The target is a PqqD family protein from Deinococcus.

Target sequence: MTRRCLRGASIVCGMDTKMIWTTTPEVMATELPDAVVILDEGGEMYQLSGVARAIWLALPADLETLTATVTAQFEVGVQAAQADISAFLSEMTQKGLLTQSG

Starting antibody Fv, with each chain numbered sequentially: VH: QVQLVQSGAEVKKPGASVKVSCKASGYTFTNYGISWVRQAPGQGIEWMGWINPLNGDTNYAQKVQGRVTMTTDRSTSTAYMDLRSLRSDDTAVYYCARDGTVSPFLIHLSSGMDVWGQGTTVTVSS VL: DVVMTQSPLSLPVTLGQPASISCRSSQSINPTESGSLLNWFQQRPGQSPRRLIYKFSERASGVPDRFSGSGSGTDFTLKISRVEAEDVGFYYCMQLSISSSTFGGGTKVEIK

Modelled complex:
Amino acid sequence: MTRRCLRGASIVCGMDTKMIWTTTPEVMATELPDAVVILDEGGEMYQLSGVARAIWLALPADLETLTATVTAQFEVGVQAAQADISAFLSEMTQKGLLTQSG
Amino acid sequence: QVQLVQSGAEVKKPGASVKVSCKASGYTFTNYGISWVRQAPGQGIEWMGWINPLNGDTNYAQKVQGRVTMTTDRSTSTAYMDLRSLRSDDTAVYYCARDGTVSPFLIHLSSGMDVWGQGTTVTVSS
Amino acid sequence: DVVMTQSPLSLPVTLGQPASISCRSSQSINPTESGSLLNWFQQRPGQSPRRLIYKFSERASGVPDRFSGSGSGTDFTLKISRVEAEDVGFYYCMQLSISSSTFGGGTKVEIK
Repeated sequence: MTRRCLRGASIVCGMDTKMIWTTTPEVMATELPDAVVILDEGGEMYQLSGVARAIWLALPADLETLTATVTAQFEVGVQAAQADISAFLSEMTQKGLLTQSG
Repeated sequence: QVQLVQSGAEVKKPGASVKVSCKASGYTFTNYGISWVRQAPGQGIEWMGWINPLNGDTNYAQKVQGRVTMTTDRSTSTAYMDLRSLRSDDTAVYYCARDGTVSPFLIHLSSGMDVWGQGTTVTVSS
Repeated sequence: DVVMTQSPLSLPVTLGQPASISCRSSQSINPTESGSLLNWFQQRPGQSPRRLIYKFSERASGVPDRFSGSGSGTDFTLKISRVEAEDVGFYYCMQLSISSSTFGGGTKVEIK
């Protein structure tokens, strides 16, 4: 069976509703008041803030949980929250900072 | 080749302003932050601030907060540092440096200050 | 802000001999504890600074292997295993964190 979901909003479209996003096992993170600092397996250091920080701190999670997290903390509707979540998950997966399990 | 080329030397009187430019080439301008530092004659290096060209966010050193404005122009791949209310102790060589990969959700901190401009001498004297 | 203290301020060295530059921070520098990193820069006479070492001990591209960085916590060292004439100039450590960057006061390396 072929999964038919184009890049862009593809994380939301056609994905298993039980899809769990998790941080990559060797990633280490430091929670600060206004940011998360991530150290990846290769020793590279990244900073997340705002919505990105909130999503990261809610992991491991499915899309439903992430949407609830963002809408509870930020004045955004469900569509805007899911757009931010989809973009975040795509970028972080591309950088090897997240994995998904199913 | 990745390059940062700065505007020429400036001589100013106290109370004036200076705007130094930093033109980037050889890379995607909005993918990297730009830091500004300065070095007074015979002294060490002082960080002045940073700008994210992707979203315009800035972070300024406390010492120059309120007197400095950092901007960018994507169409010319140029960063600017505007320092106002100049004093004689602002006399220095000012450098721009490429500082951290930026994206919509991340700042890559460990990739910073890998490429430097040639420096711009600013002299403030009466 | 983190204060970075370098020693010595001036380091005359003999060609071919090792050199060692110390950098001490007022707070621990640790990526997983405080979200901070330590870099080293070289500034040759009349030139812009260039990055030598990043992430405590990683040599930047094009930096000879005679340069090495080490240390942890609050104490860091840049070593030059065999000083060459082209190594004359100033060396700076720099602390990097999410809110600021802070340079040490510099160490002048010169050939005696």

All structures and changes in binding described here are computed predictions rather than experimental observations.

## Variant 1: heavy position 108

Heavy His108Leu makes predicted binding stronger. In CDR-H3, the histidine hydrogen-bonds to target Glu44 and lies against Glu44 and Tyr46. Leucine gives up the bond but still touches both residues, which suggests that nonpolar contact is worth more here than the polar link. This variant becomes the reference.

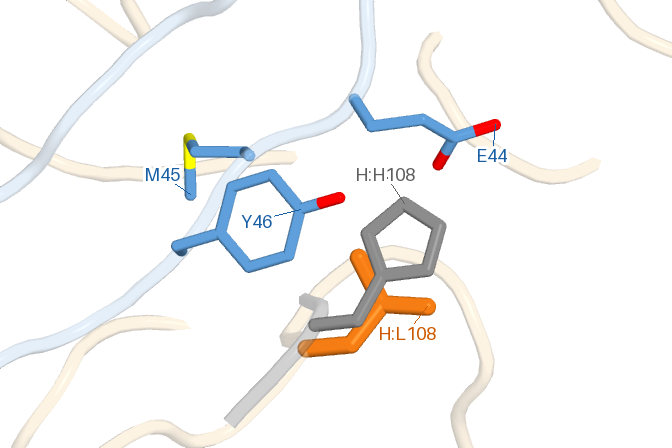
Heavy His108Leu, with the old side chain gray, the new one orange, and target Glu44, Met45 and Tyr46 blue. Only one of the repeated predictions is pictured each time, with dashes for its possible hydrogen bonds; the description keeps to bonds found in a majority of the models.

## Variant 2: light position 55

Light Lys55Glu is strongly disfavored by the calculation. The CDR-L2 lysine forms a salt bridge with target Glu44, whereas glutamate sets a second negative charge beside it. Turning attraction into repulsion probably accounts for the loss, and lysine stays.

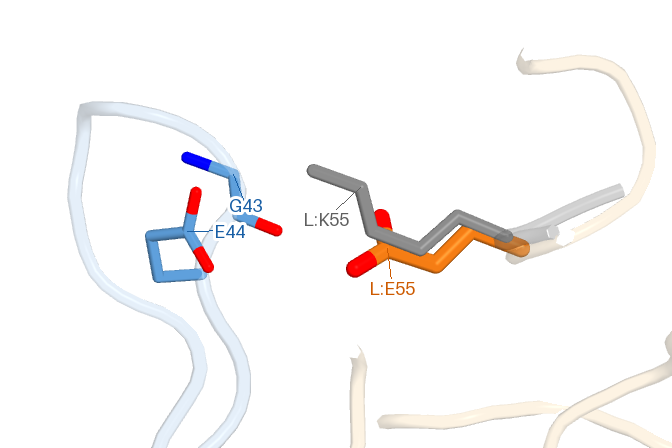
Light Lys55Glu beside target Gly43 and Glu44.

## Variant 3: CDR-H3 and CDR-L1

With heavy Leu106Val + Leu108Ile and light Gly35Tyr + Leu37Lys, the modelled interface deteriorates. The shorter valine loses target Glu91 and Met92, while isoleucine keeps its predecessor's partners. Light Tyr35 gains a hydrogen bond to target Thr30 and contact with Val37 and Leu39, and light Lys37 bonds to the backbone of target Gly43. However, light Thr32 loses its backbone bond to target Thr30, and light Ile98 shifts from target Leu32 to Val37. No single change can be blamed, and none is kept.

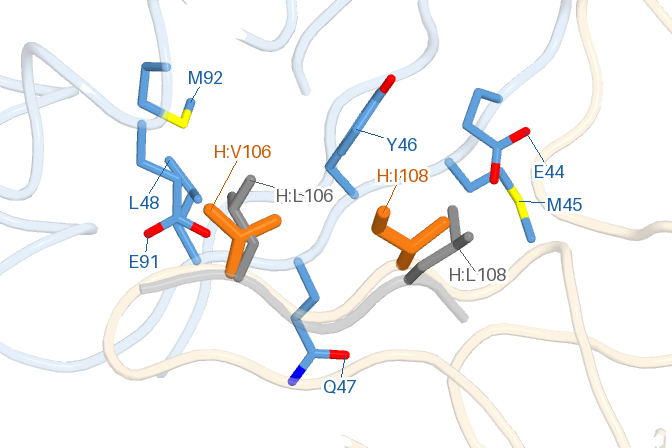
Heavy Leu106Val + Leu108Ile with target Glu44, Tyr46, Leu48, Glu91 and Met92.

## Variant 4: CDR-H3 and CDR-L3

The variant carrying heavy Phe105Leu + Leu108Pro + Ser110Gly and light Ile98Thr is expected to be a much weaker binder. It cannot be placed reliably on the target, so its contacts are unknown. In the reference, heavy Phe105 rests on target helices and heavy Ser110 bonds to target Glu44. Proline and glycine might also unsettle the loop's backbone pairing with the target. The reference stands.

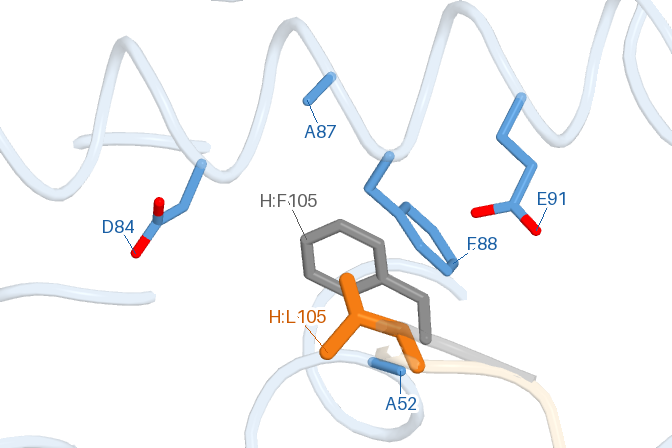
Heavy Phe105Leu with target Ala52, Asp84, Ala87 and Phe88.

## Variant 5: along CDR-H3

Heavy Thr101Glu + Ser103Thr + Leu106Ile + Ser110Thr improves the modelled interface. Threonine retains serine's hydroxyl and adds a methyl group. Heavy Thr103 thus keeps its hydrogen bond to target Glu91 and also presses against it. Heavy Thr110 keeps its bond to target Glu44, fits against Glu44 and Met45, and bonds to the Met45 backbone.

Heavy Glu101 just reaches the oppositely charged target Lys95. Meanwhile, heavy Ile106 gives up target Glu91 and Met92, and heavy Leu108 leaves target Glu44. The threonines are a plausible source of the gain, though neither is tested alone. All four changes enter the reference.

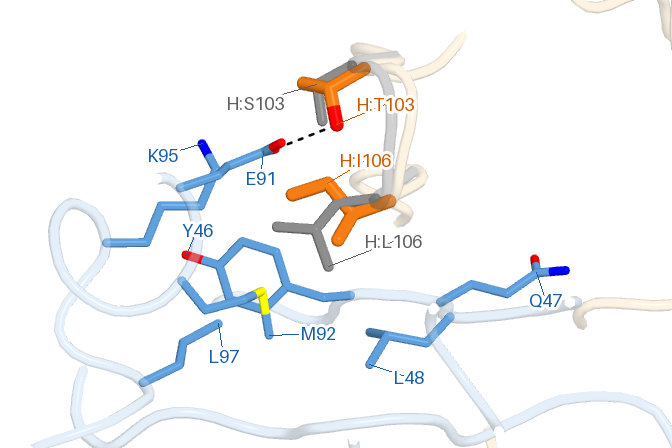
Heavy Leu106Ile + Ser103Thr near target Tyr46, Leu48, Glu91 and Lys95.

## Variant 6: heavy position 108 again

Predicted binding is much weaker with heavy Leu108Tyr. Tyrosine keeps leucine's contact with target Tyr46 and adds a hydrogen bond to target Lys95, but heavy Thr110 loses its bond to the target Met45 backbone. The ring may displace the neighboring loop. Since histidine also trails leucine, a compact aliphatic side chain seems to suit this site, and leucine remains.

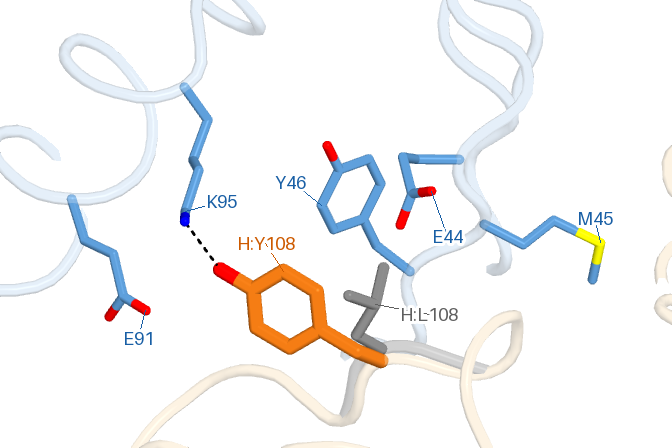
Heavy Leu108Tyr among target Glu44, Met45, Tyr46 and Lys95.

## Variant 7: CDR-H3 and light position 32

The calculation strongly disfavors heavy Phe105Arg + Ile106Val + Thr110Trp with light Thr32Tyr. Arginine gains a salt bridge to target Asp84 but abandons Ala52 and Ala87. Valine no longer reaches target Lys95, and tryptophan loses the threonine's hydrogen bonds to target Glu44 and Met45. Light Tyr32 preserves the earlier contacts. The new charge pair apparently cannot offset the losses, and the reference is unchanged.

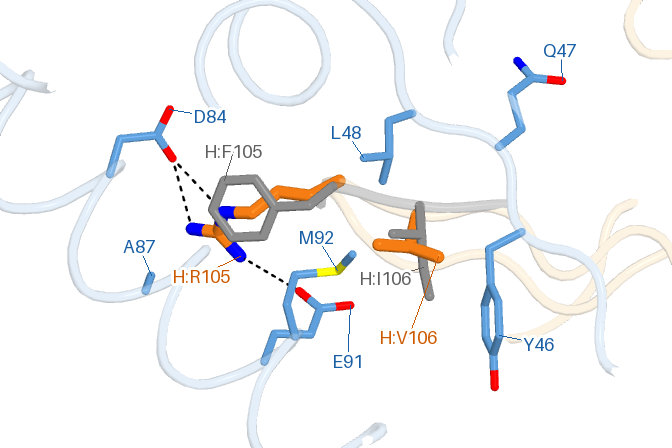
Heavy Phe105Arg + Ile106Val with target Tyr46, Leu48, Asp84 and Ala87.

## Variant 8: heavy position 109

Heavy Leu109Ser is expected to give a far weaker binder. The backbone hydrogen bond with target Met45 survives, and serine adds a bond to target Gln47, but leucine's packing against both residues disappears. A small polar group seems a poor substitute for nonpolar cover over this strand, so leucine is retained.

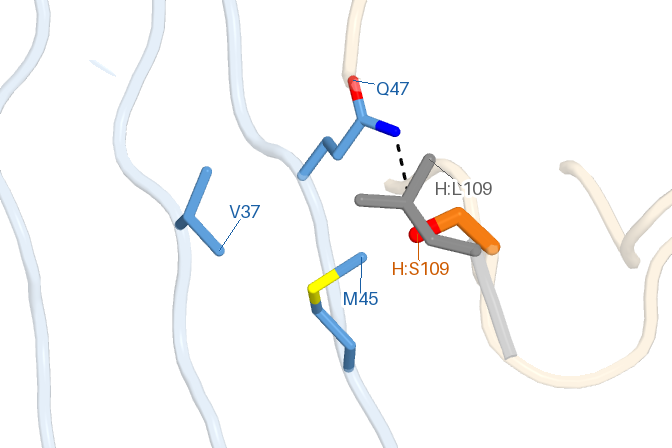
Heavy Leu109Ser beside target Val37, Met45 and Gln47.

## Variant 9: light position 32

Light Thr32Val leaves predicted binding about the same. The similarly shaped valine loses target Leu39 but keeps the contact with Met28 and the bond to Thr30. That bond uses the binder's backbone, which may explain why the hydroxyl is dispensable. The reference keeps threonine.

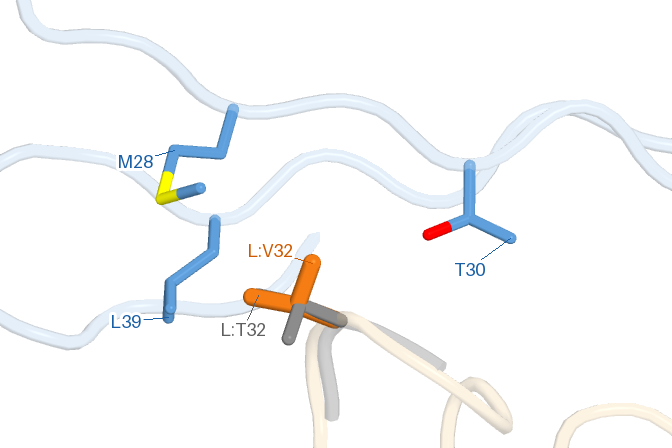
Light Thr32Val with target Met28, Thr30 and Leu39.

## Variant 10: side-chain sizes in both chains

The modelled interface deteriorates sharply with heavy Phe105Gly + Ile106Leu + Gly112Ala and light Thr32Phe. Glycine removes the ring that lay against target Ala52, Asp84, Ala87 and Phe88. Heavy Leu106 regains target Met92, heavy Ala112 makes no lasting contact, and light Phe32 loses the backbone bond to target Thr30.

Other links break too, including heavy Thr103 to target Glu91 and light Lys55 to target Glu44. The missing ring is a likely contributor, although it is not isolated. These changes are discarded.

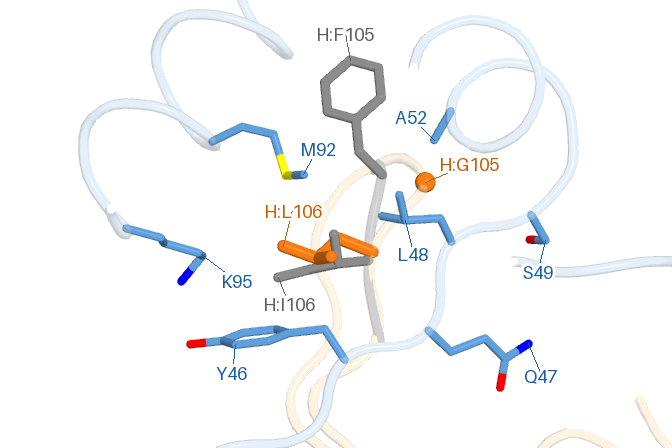
Heavy Ile106Leu + Phe105Gly near target Tyr46, Leu48, Ala52 and Met92.

## Variant 11: heavy position 105 and CDR-L1

Heavy Phe105Tyr with light Thr32Glu + Glu33Asp + Ser36Ile gives weaker predicted binding. Tyrosine hydrogen-bonds to target Asp84 but loses Ala52. Light Glu32 only grazes target Met28, Thr30 and Leu39, perhaps because a charge suits this largely nonpolar patch poorly. Light positions 33 and 36 make little contact before or after. Nothing is carried forward.

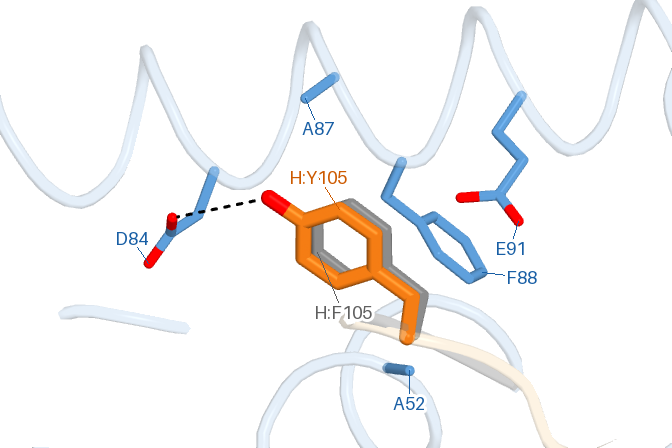
Heavy Phe105Tyr with target Ala52, Asp84, Ala87 and Phe88.

## Variant 12: CDR-H3 and light position 37

Heavy Glu101Arg + Phe105Tyr + Ile107Thr with light Leu37Ile is heavily disfavored by the calculation. Arginine loses the faint contact with target Lys95, and tyrosine again bonds to target Asp84. Heavy Thr107 keeps the backbone pairing with target Gln47 but lacks isoleucine's packing, while light Ile37 still meets target Met45. Heavy Thr110 also loses its bond to that methionine's backbone. A looser fit along the strand may be responsible, and the reference holds.

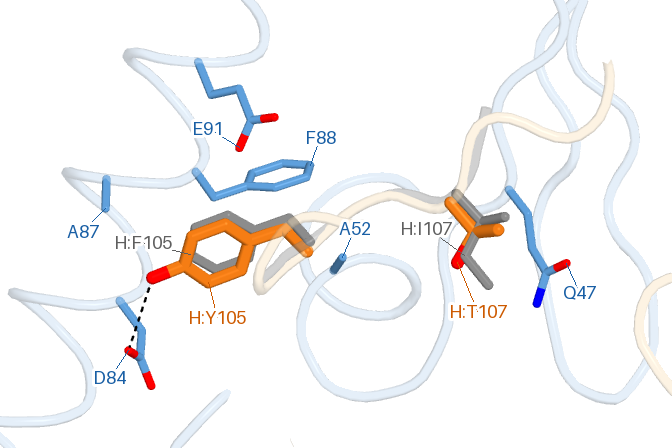
Heavy Phe105Tyr + Ile107Thr with target Gln47, Asp84, Ala87 and Phe88.

## Variant 13: three loops together

A much weaker binder is expected from heavy Phe105Leu + Thr110Ile with light Leu37Ile + Lys55Arg. Heavy Leu105 misses target Ala52 and Ala87, and heavy Ile110, lacking a hydroxyl, loses the hydrogen bonds to target Glu44 and Met45. Light Ile37 keeps target Met45. Light Arg55, though still positive, trades the salt bridge with target Glu44 for a bond to the Gly43 backbone. These effects cannot be separated, and the variant is set aside.

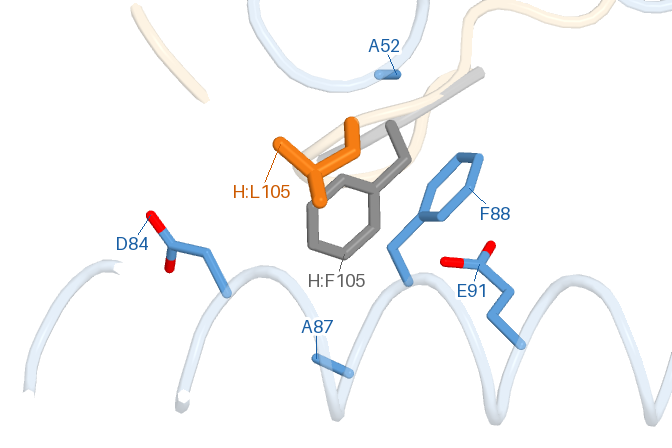
Heavy Phe105Leu near target Ala52, Asp84, Ala87 and Phe88.

## Variant 14: light position 35

Light Gly35Leu is favored by the calculation. Glycine only brushes target Val37 and Met45, whereas leucine settles against target Thr30, Leu32 and Val37. In exchange, heavy Leu109 loses target Gln47, light Thr32 its bond to target Thr30, and light Ile98 its contact with target Leu32. Covering this mostly hydrophobic patch appears to outweigh those losses, and the change joins the reference.

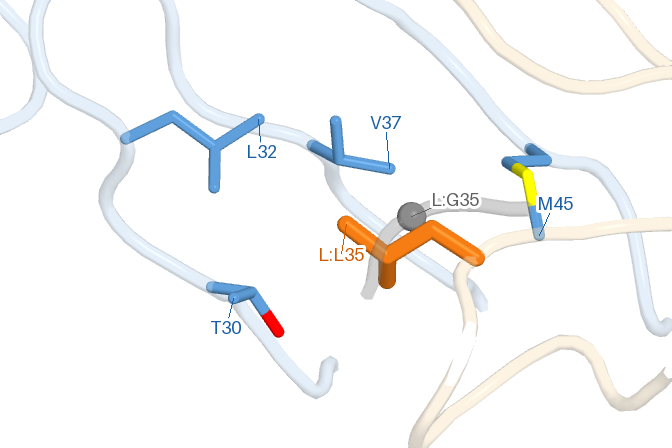
Light Gly35Leu with target Thr30, Leu32, Val37 and Met45.

## Variant 15: heavy position 106

With heavy Ile106Tyr, predicted binding is essentially unchanged. Tyrosine keeps target Tyr46, Leu48 and Lys95, reaches Glu91 and Met92, and hydrogen-bonds to Lys95. The contacts do not explain why this brings no gain. Isoleucine stays.

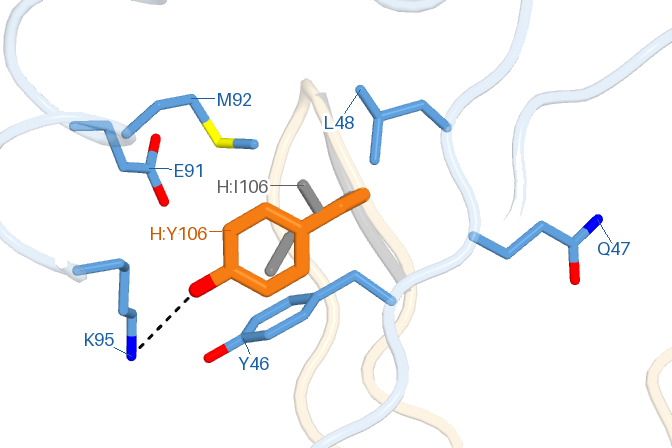
Heavy Ile106Tyr among target Tyr46, Leu48, Glu91, Met92 and Lys95.

## Variant 16: light position 32 again

Light Thr32Val, now alongside light Leu35, is neither favored nor disfavored by the calculation. Both threonine and valine rest against target Met28, again suggesting that the hydroxyl adds little. The change is not adopted.

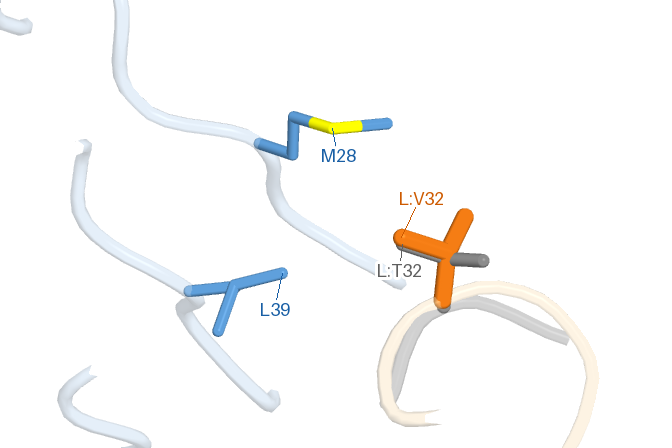
Light Thr32Val beside target Met28 and Leu39.

## What the predictions favor

The best design carries heavy Thr101Glu + Ser103Thr + Leu106Ile + His108Leu + Ser110Thr and light Gly35Leu. Its interface is modelled with confidence, and its predicted binding is much stronger than the starting design's.

Final sequence: VH: QVQLVQSGAEVKKPGASVKVSCKASGYTFTNYGISWVRQAPGQGIEWMGWINPLNGDTNYAQKVQGRVTMTTDRSTSTAYMDLRSLRSDDTAVYYCARDGEVTPFIILLTSGMDVWGQGTTVTVSS VL: DVVMTQSPLSLPVTLGQPASISCRSSQSINPTESLSLLNWFQQRPGQSPRRLIYKFSERASGVPDRFSGSGSGTDFTLKISRVEAEDVGFYYCMQLSISSSTFGGGTKVEIK

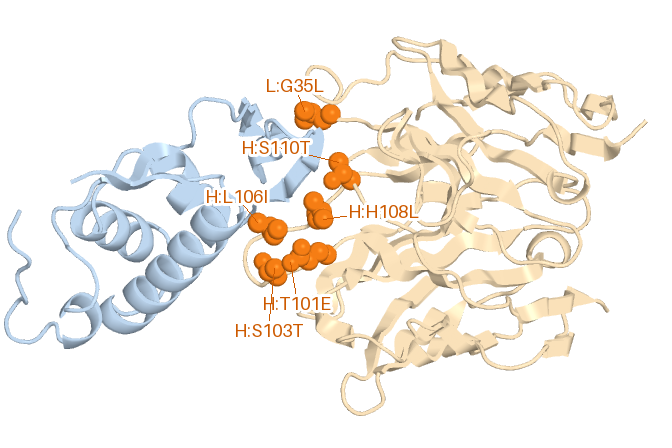
The final complex, with the target pale blue, the binder pale orange and side chains that differ from the start as orange spheres.

The predictions favor a CDR-H3 that pairs with a target strand, through the backbones of heavy Ile107 and Leu109 against target Gln47 and Met45. Nonpolar side chains surround this pairing. Single changes support leucine at heavy 108, heavy 109 and light 35, while heavy 106 accepts isoleucine or tyrosine and light 32 accepts threonine or valine. Heavy Phe105 seems worth keeping against the target helices, although it is only ever replaced alongside other changes.

The favored design also gives the target's charges partners: light Lys55 and the hydroxyl of heavy Thr110 for target Glu44, heavy Thr103 for target Glu91, and heavy Glu101, which forms a salt bridge in the final model, for target Lys95. The calculation argues against an acid at light 55, tyrosine at heavy 108 and serine at heavy 109. On this surface, a new hydrogen bond is not enough to predict a gain, especially when it costs existing packing.